Designing a nanobody against the UPF0235 protein Meso_3232

The target is Meso_3232, from Alphaproteobacteria: MPPSSWSRRSKNGIEIFVRLTPKSSSDAIEGVTEGPDGQAFLKARVRAIPEAGKANEALERLLASALGVPRRDVAVSSGAASRRKTVSITGDAAPLIASLDTIAEKRQGGGASAET

The starting nanobody is: QVQLVESGGGLVQPGGSLRLSCAASGFTFSYYNMNWVRQPPGKGLEWVSGINYKGTYITYADSVEGRFTIIRDNDKKMVYLQMTSLKTEDTAVYYCARESDDDDPPPEGGFTVEGQGTQVTVSS

Structure prediction before any mutation:
Amino acid sequence: MPPSSWSRRSKNGIEIFVRLTPKSSSDAIEGVTEGPDGQAFLKARVRAIPEAGKANEALERLLASALGVPRRDVAVSSGAASRRKTVSITGDAAPLIASLDTIAEKRQGGGASAET
Amino acid sequence: QVQLVESGGGLVQPGGSLRLSCAASGFTFSYYNMNWVRQPPGKGLEWVSGINYKGTYITYADSVEGRFTIIRDNDKKMVYLQMTSLKTEDTAVYYCARESDDDDPPPEGGFTVEGQGTQVTVSS
């Protein structure tokens, strides 16, 4: 899916739409998925529990690392108490969008060993 | 039960300052983004400012940017709105509002007004 289906430009950078699964076995970006209403999201999971904003902080760290930006430039801007969130990334939108293409295309599914 | 109690309003002259407070209880405060909204006389609700769950993302309506400062204290479960350079058009009932926990929020999120608000009147 193109980044424009799960992100948008903002005044100071970009915003990305994320679905977060907390309390997981790992911190990982899982690719792009589509919700029942047709809205696309970047799927992510974190080990952190959802209490006291810990899952949000873990998501911010994960995205900052994956995009190669400072932690201070990444913030959950809406949906702090929901699984579906908007994350604000401050910076030059064009390079940031290029980075989104890279992290969304990571998983080709190569060995669908049994897929199906 | 969610409770939000606003205070600190009053009558001030144009150019004056006020600090509004919002005491929160009945929910895990540090889990939620918080907002200030206001209702001018005879009008609907107008969003004023928002602050994310840990205070690292802050937004303001254009009409108040540079004059108002939103602050949160997660240990005390408080939100504040420091208002300076007040204008007559800032006259309104001010409410703090918790962001919705709907799993499908809009990009800006939704919010719910729970309290009675605090009246701010800016008049010569």

The site on the target spans a helix bearing Asn56, Glu57 and Glu60, a strand from Ala75 to Ser78, and loops at Glu51 to Gly53 and Gly79 to Arg83, with Arg84 and Ser88 nearby. Swaps are always in the binder, and numbering is sequential along each chain, with no antibody scheme. All structures and binding effects here are computed, and none is measured experimentally.

Q: Trial 1 is Y53R/E108I. Tyr53 lies against the target's helix, hydrogen bonding to Glu60 and the Glu57 backbone, while binder Glu108 grazes target Arg8 and Ser78. What happens?

A: Predicted affinity decreases sharply, and no reliable bound arrangement emerges. Arginine's charge complements the acidic helix but may not replace the ring's fit, though either swap could be responsible. The starting design remains the current lead.

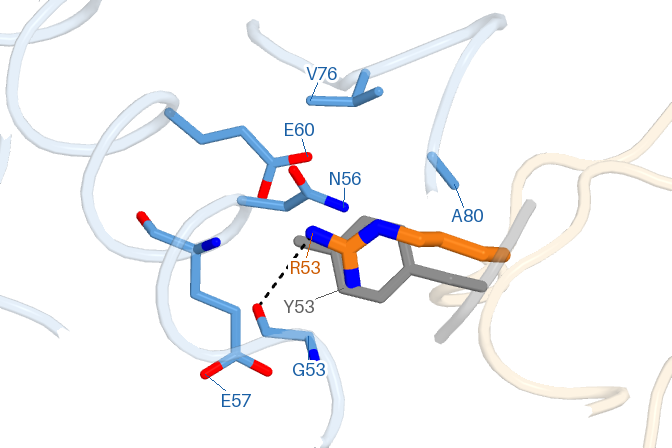
Y53R near target Asn56, Glu57 and Glu60, with the old side chain gray, the new one orange and target residues blue. Each close-up shows one of several predicted models, with close polar atoms joined by dashes; the description keeps to bonds found in a majority of the models.

Q: Trial 2 is T56S/E108R. Thr56 only brushes target Ala75, and Glu108 is similarly peripheral. Do such positions matter?

A: The modelled interaction gets stronger, and this becomes the current lead. Ser56 still brushes Ala75 and Arg108 has no stable partner, but binder Asp103 gains a salt bridge to target Arg83. Removing a negative charge near target arginines may help, although neither swap is tested alone.

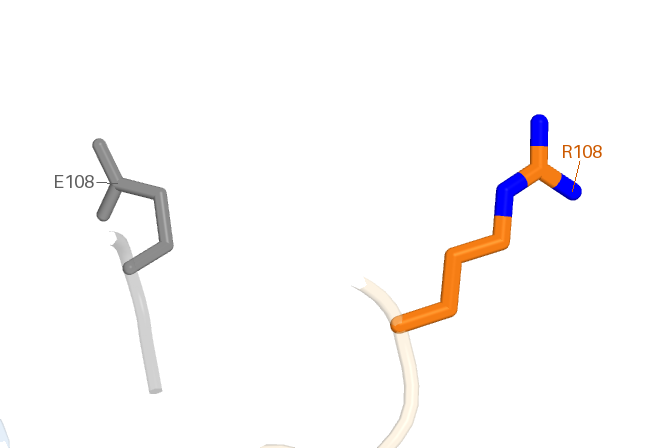
E108R, with the old binder laid onto the new pose and no target residue close enough to draw.

Q: Trial 3 is Y31F/D103W. Tyr31 covers target Pro50 to Ala52 and hydrogen bonds to the Ala52 backbone, while Asp103 pairs with target Arg83. How do less polar replacements fare?

A: This variant is expected to be a much weaker binder, and its placement is uncertain. Losing the hydroxyl, losing the salt bridge or adding tryptophan's bulk could each contribute.

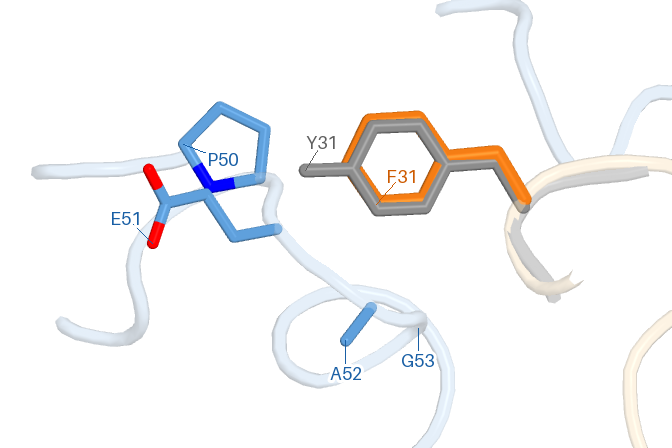
Y31F beside target Pro50 to Gly53.

Q: Trial 4 is D102N alone. Asp102 hydrogen bonds through its backbone to target Ser82. Does its charge count?

A: Predicted affinity is about unchanged, so Asp102 stays. Asparagine keeps the same bond, as one might expect of a contact made by the main chain.

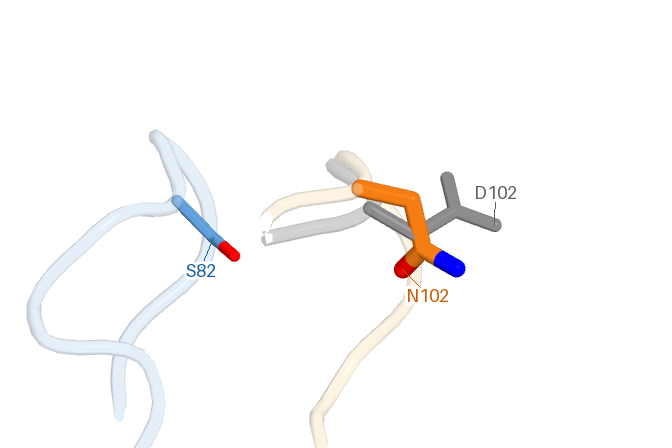
D102N beside target Ser82.

Q: Trial 5 is Y31S, removing the ring that rests on target Pro50 to Ala52. What does a small side chain do here?

A: Predicted affinity increases greatly, and Ser31 joins the current lead. It keeps the hydrogen bond to the Ala52 backbone, while binder Thr28 now meets Ala52 and binder Tyr53 reaches target Val76. Serine probably lets its neighbours settle closer while still supplying a hydroxyl.

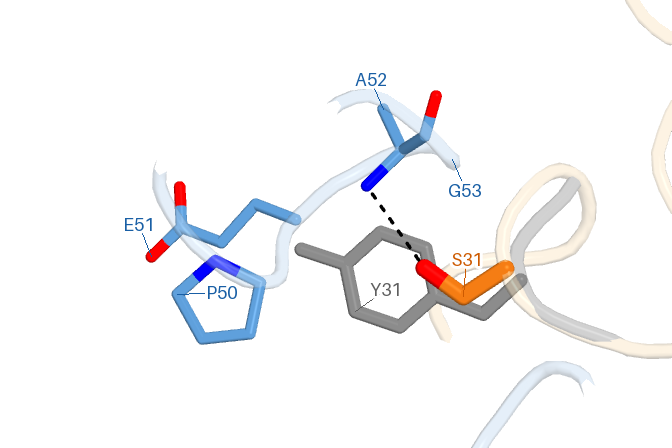
Y31S beside target Pro50 to Gly53.

Q: Trial 6 is Y53S/D103Y. Tyr53 sits among the target's helix, Val76 and Ala80, and Asp103 bonds to the backbone of target Arg83. What would you expect?

A: The pair is predicted to weaken binding greatly, leaving no dependable model of the complex. Serine is probably too short to fill the ring's space and reach Glu60, though the loss of Asp103 may also matter.

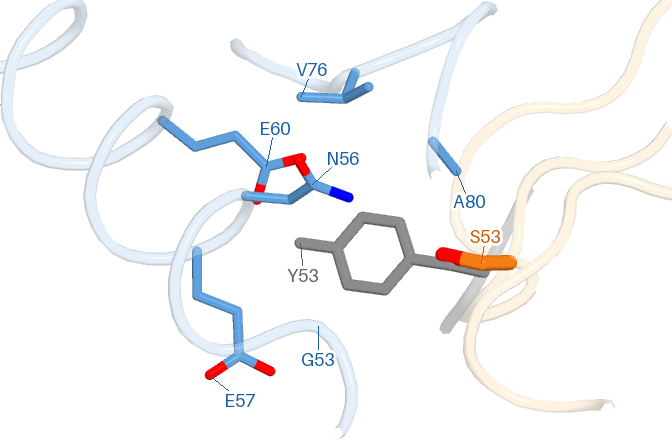
Y53S among target Glu57, Glu60, Val76 and Ala80.

Q: Trial 7, Y53Q/D103Y, alters the same contacts with the target's helix and Arg83. How does the longer glutamine fare?

A: The modelled interaction gets far weaker than the current lead's, with no convincing pose. Glutamine can hydrogen bond but lacks a broad aromatic face. Since D103Y recurs, its share remains unknown.

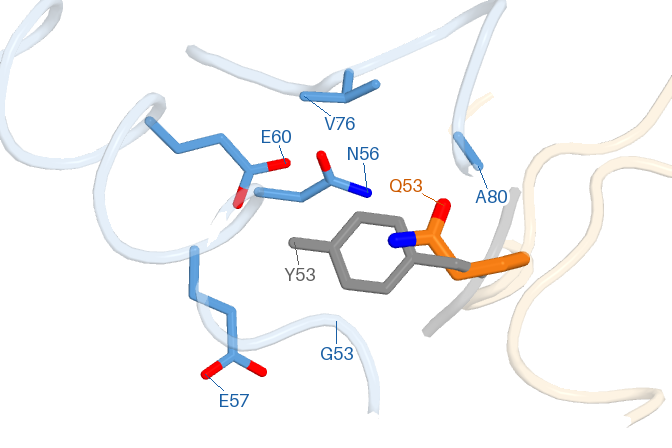
Y53Q among target Glu57, Glu60, Val76 and Ala80.

Q: Trial 8 is D101G/F111L. Asp101 rests against target Ala81, and Phe111 makes no lasting contact. Which way does this go?

A: It is expected to enhance affinity, and both swaps enter the current lead. Gly101 only skims target Ala81 and Ser82, but binder Asp102 gains a backbone-to-backbone bond with Ala81 and a side-chain bond to Ser82. Binder Glu99 loses its bond to target Ala80, and Arg108 approaches the like-charged target Arg84. Glycine's flexibility may let the loop fit better, though Leu111 could contribute.

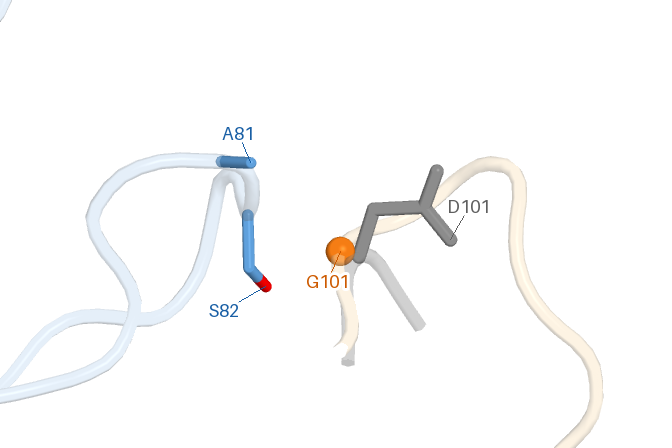
D101G beside target Ala81 and Ser82.

Q: Trial 9 is Y57H/E99S. Tyr57 lies across target Ala75, Ser77 and Ser88, while Glu99 meets target Ser78 and bonds to the Gly79 backbone. What if both shrink?

A: Predicted affinity decreases steeply, and the binder cannot be placed reliably. Histidine may cover the strands less well, and serine probably cannot reach Gly79.

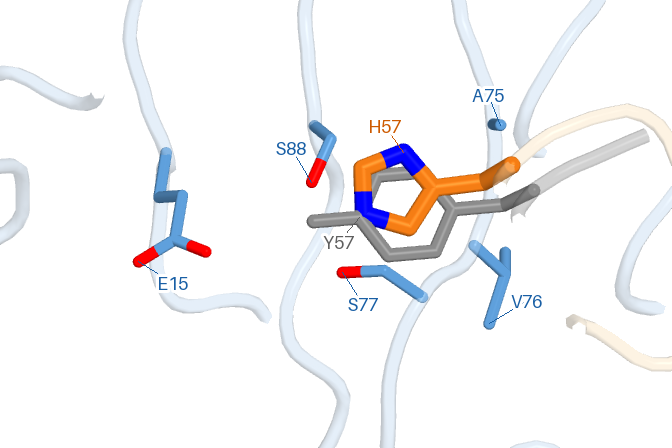
Y57H near target Ala75, Ser77 and Ser88.

Q: Trial 10 is S31M/R108E. Ser31 bonds to the backbone of target Ala52, and Arg108 lies against target Arg84. What follows from lengthening one and reversing the other's charge?

A: The swaps are predicted to weaken binding. Met31 touches target Glu51 and Ala52 without the hydrogen bond, binder Thr28 loses Ala52, and Glu108 finds no stable partner. Glu99 regains its bond to target Ala80, but that apparently cannot offset these losses.

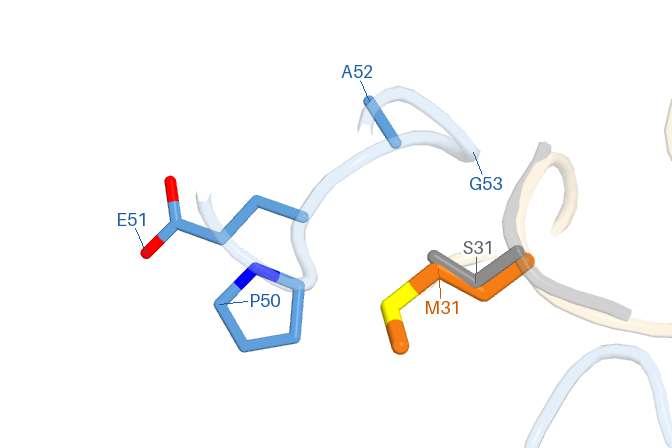
S31M beside target Pro50 to Gly53.

Q: Trial 11 is Y32T/E99Y. Tyr32 leans on target Ala81, and Glu99 engages target Ser78 and Gly79. What does removing one ring and adding another do?

A: It is expected to reduce affinity greatly, and no trustworthy pose results. Threonine may leave Ala81 uncovered, while tyrosine may be a poor substitute for a carboxylate facing the target's backbone.

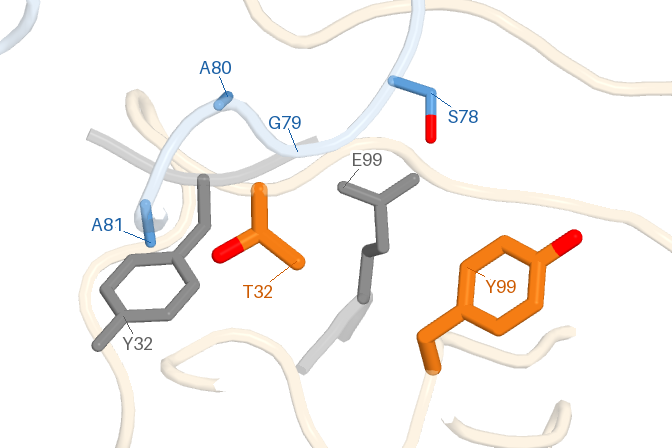
E99Y and Y32T near target Ser78 to Ala81.

Q: Trial 12 is Y53L/S56G. Tyr53 both presses against and hydrogen bonds to the target's helix, while Ser56 grazes target Ala75. What do leucine and glycine bring?

A: The modelled interaction gets much weaker, with no settled geometry. Leucine offers neither a flat ring nor a hydroxyl for target Glu60, and glycine may also loosen the binder's loop.

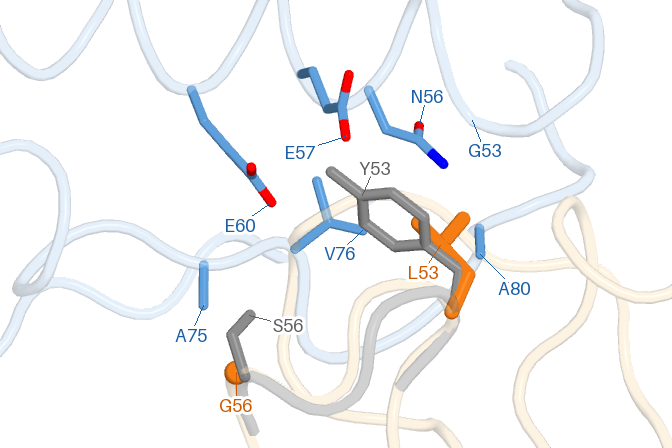
Y53L and S56G near target Glu57, Glu60 and Ala75, with the variant laid onto the earlier design's pose.

Q: Trial 13 is N33M/G101S. Asn33 bonds to the backbone of target Ser77, and Gly101 skims target Ala81 and Ser82. What is your guess?

A: Predicted affinity decreases greatly. Met33 hardly reaches Ser77, and Ser101 has no lasting contact. Binder Ser31 trades its bond to target Ala52 for one to Ala81, while Asp102 loses its own bond to Ala81. Methionine cannot reproduce the amide's hydrogen bonding, which may explain part of this shift.

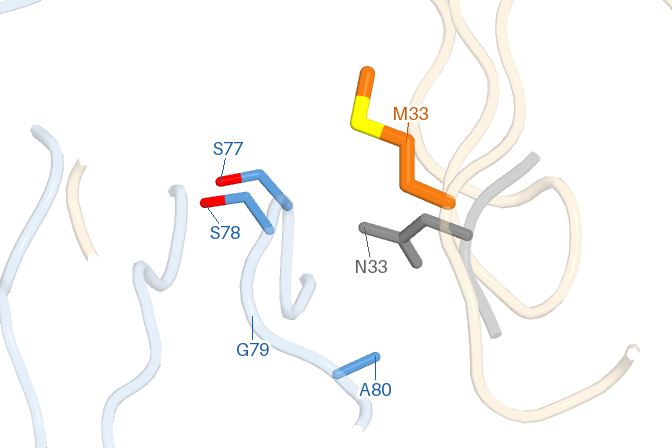
N33M beside target Ser77 to Ala80.

Q: Trial 14 is S31Y/Y53P. Ser31 holds the backbone of target Ala52, and Tyr53 engages the target's helix. How does this pair compare?

A: The variant is expected to be a far weaker binder, with no well-defined placement. It reverses the favorable swap of trial 5, and proline removes the aromatic ring at 53 while constraining the backbone, so both probably hurt.

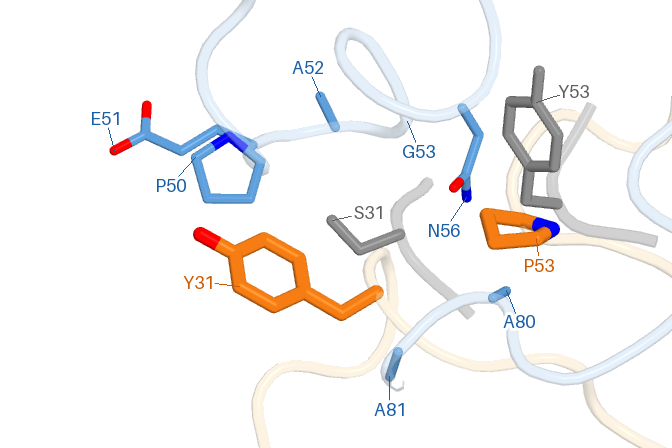
Y53P and S31Y near target Pro50 to Gly53, Asn56, Ala80 and Ala81.

Q: Trial 15 is S31D/D102N. Ser31 bonds to target Ala52, and Asp102 now bonds to target Ala81, Ser82 and Arg83. What does relocating a negative charge do?

A: The modelled interaction gets weaker. Asp31 bonds to the backbones of target Ala52, Gly53 and Ala81, and binder Asp103 picks up Ser82 and Arg83. However, Asn102 makes only a backbone bond to Ser82, and binder Thr28 loses Ala52. Asp102 may matter more than in trial 4, now that its side chain is engaged, but Asp31 could also carry a cost.

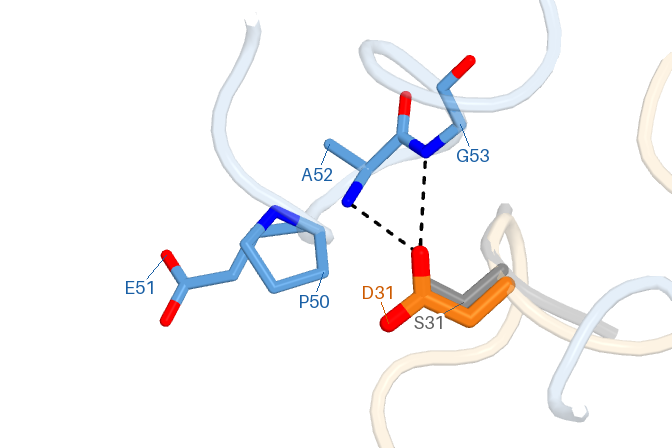
S31D beside target Pro50 to Gly53.

Q: Trial 16 is K54N/R108Q. Lys54 forms a salt bridge with target Glu60, and Arg108 sits by target Arg84. What if both become neutral?

A: Predicted affinity holds about steady, and the current lead is kept. Asn54 only brushes target Glu57 and Glu60, and Gln108 grazes target Ser82. Lost attraction and relieved repulsion may cancel, or neither may matter much.

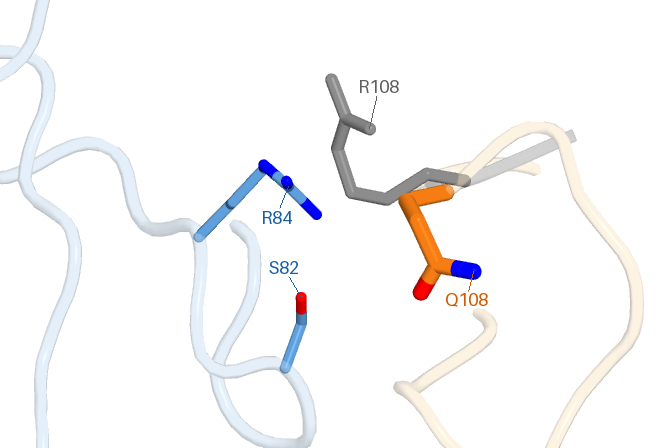
R108Q near target Ser82 and Arg84.

Q: Trial 17 is S56L/G101Y. Ser56 lightly touches target Ala75, as Gly101 does target Ala81 and Ser82. What does extra bulk do?

A: It is predicted to weaken binding severely, and the bound arrangement becomes uncertain. One or both positions may lack room for a large side chain.

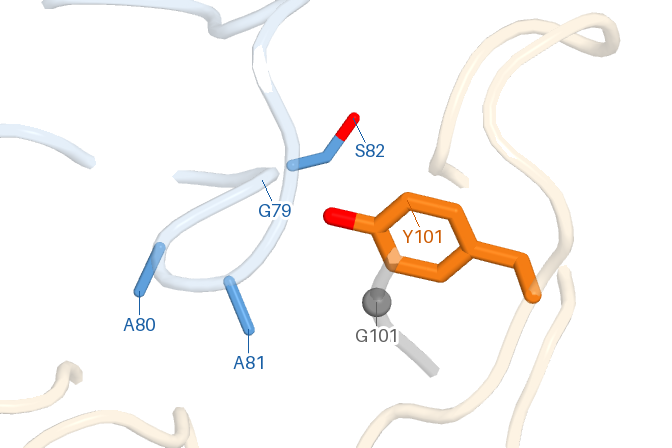
G101Y near target Gly79 to Ser82, with the variant laid onto the earlier design's pose.

Q: Trial 18 is P105G/T112V. Neither Pro105 nor Thr112 has a stable partner on the target. Will anything change?

A: Predicted affinity decreases. Gly105 just reaches target Arg84, Val112 stays out of contact, and binder Lys54 nears the like-charged target Arg71. The contacts offer no clear explanation, though proline may have been stiffening the loop.

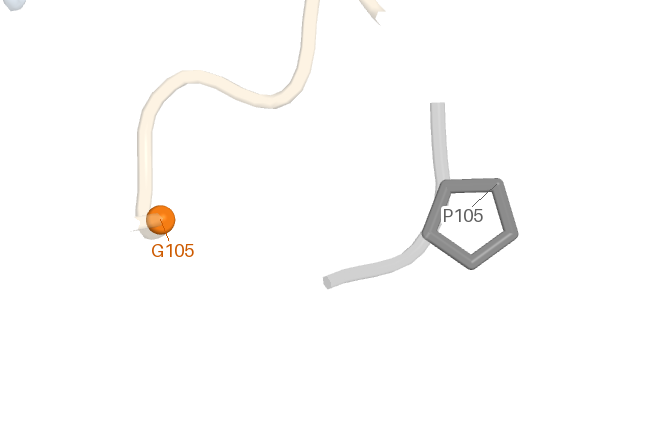
P105G, with the old binder laid onto the new pose and no target residue near enough to show.

Q: Trial 19 is G101Y/D102S. Gly101 skims the target's loop, where binder Asp102 bonds to Ala81, Ser82 and Arg83. How do a larger and a smaller residue fare together?

A: They are expected to reduce affinity greatly. Tyr101 rests on target Ser82, but Ser102 makes no lasting contact. The new packing probably cannot repay the lost hydrogen bonds.

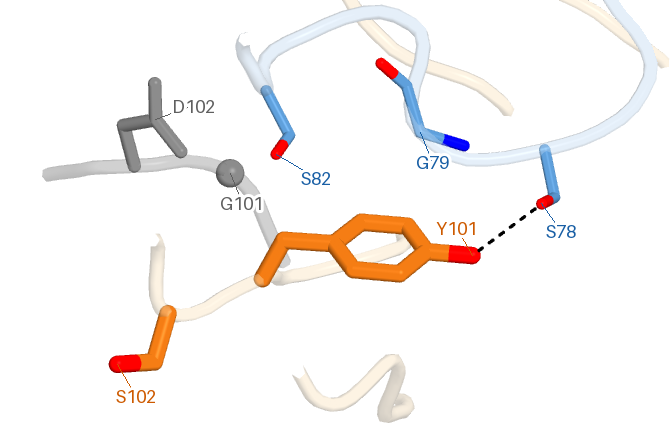
D102S and G101Y near target Ser78, Gly79 and Ser82, with the old binder laid onto the new pose.

The best design overall is that of trial 8, carrying Y31S/T56S/D101G/E108R/F111L. It is expected to be a much stronger binder than the start, and its interface is modelled with confidence.

Its sequence is: QVQLVESGGGLVQPGGSLRLSCAASGFTFSSYNMNWVRQPPGKGLEWVSGINYKGSYITYADSVEGRFTIIRDNDKKMVYLQMTSLKTEDTAVYYCARESGDDDPPPRGGLTVEGQGTQVTVSS

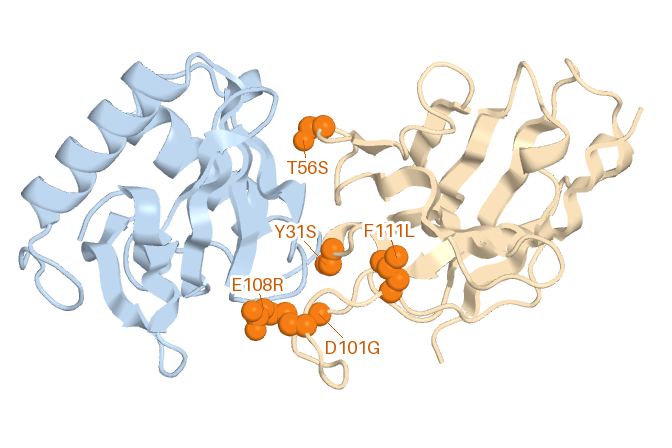
The final complex, with the target pale blue, the binder pale orange and side chains that differ from the start as orange spheres.

The predictions favor a binder that combines hydrogen bonds to the target's backbone with well-placed aromatic rings. Binder Tyr53 fits against the helix and bonds to target Glu60, Tyr57 covers the strands, and Tyr32 meets target Ala81. The binder's polar Ser31, Asn33, Asn52 and Glu99 hold the backbones of target Ala52, Ser77, Val76 and Gly79, respectively. A small hydroxyl side chain at 31 has the clearest support, since that swap is tested alone. Glycine at 101 beside aspartate at 102 appears to suit the target's Ala81 to Arg83 loop, while the positive charges at 54 and 108 can be removed together with little predicted effect.

The predictions disfavor bulk at binder positions 31 and 101, replacing Tyr53, and giving up the polar contacts at 33 and 99, although most of these warnings rest on paired swaps.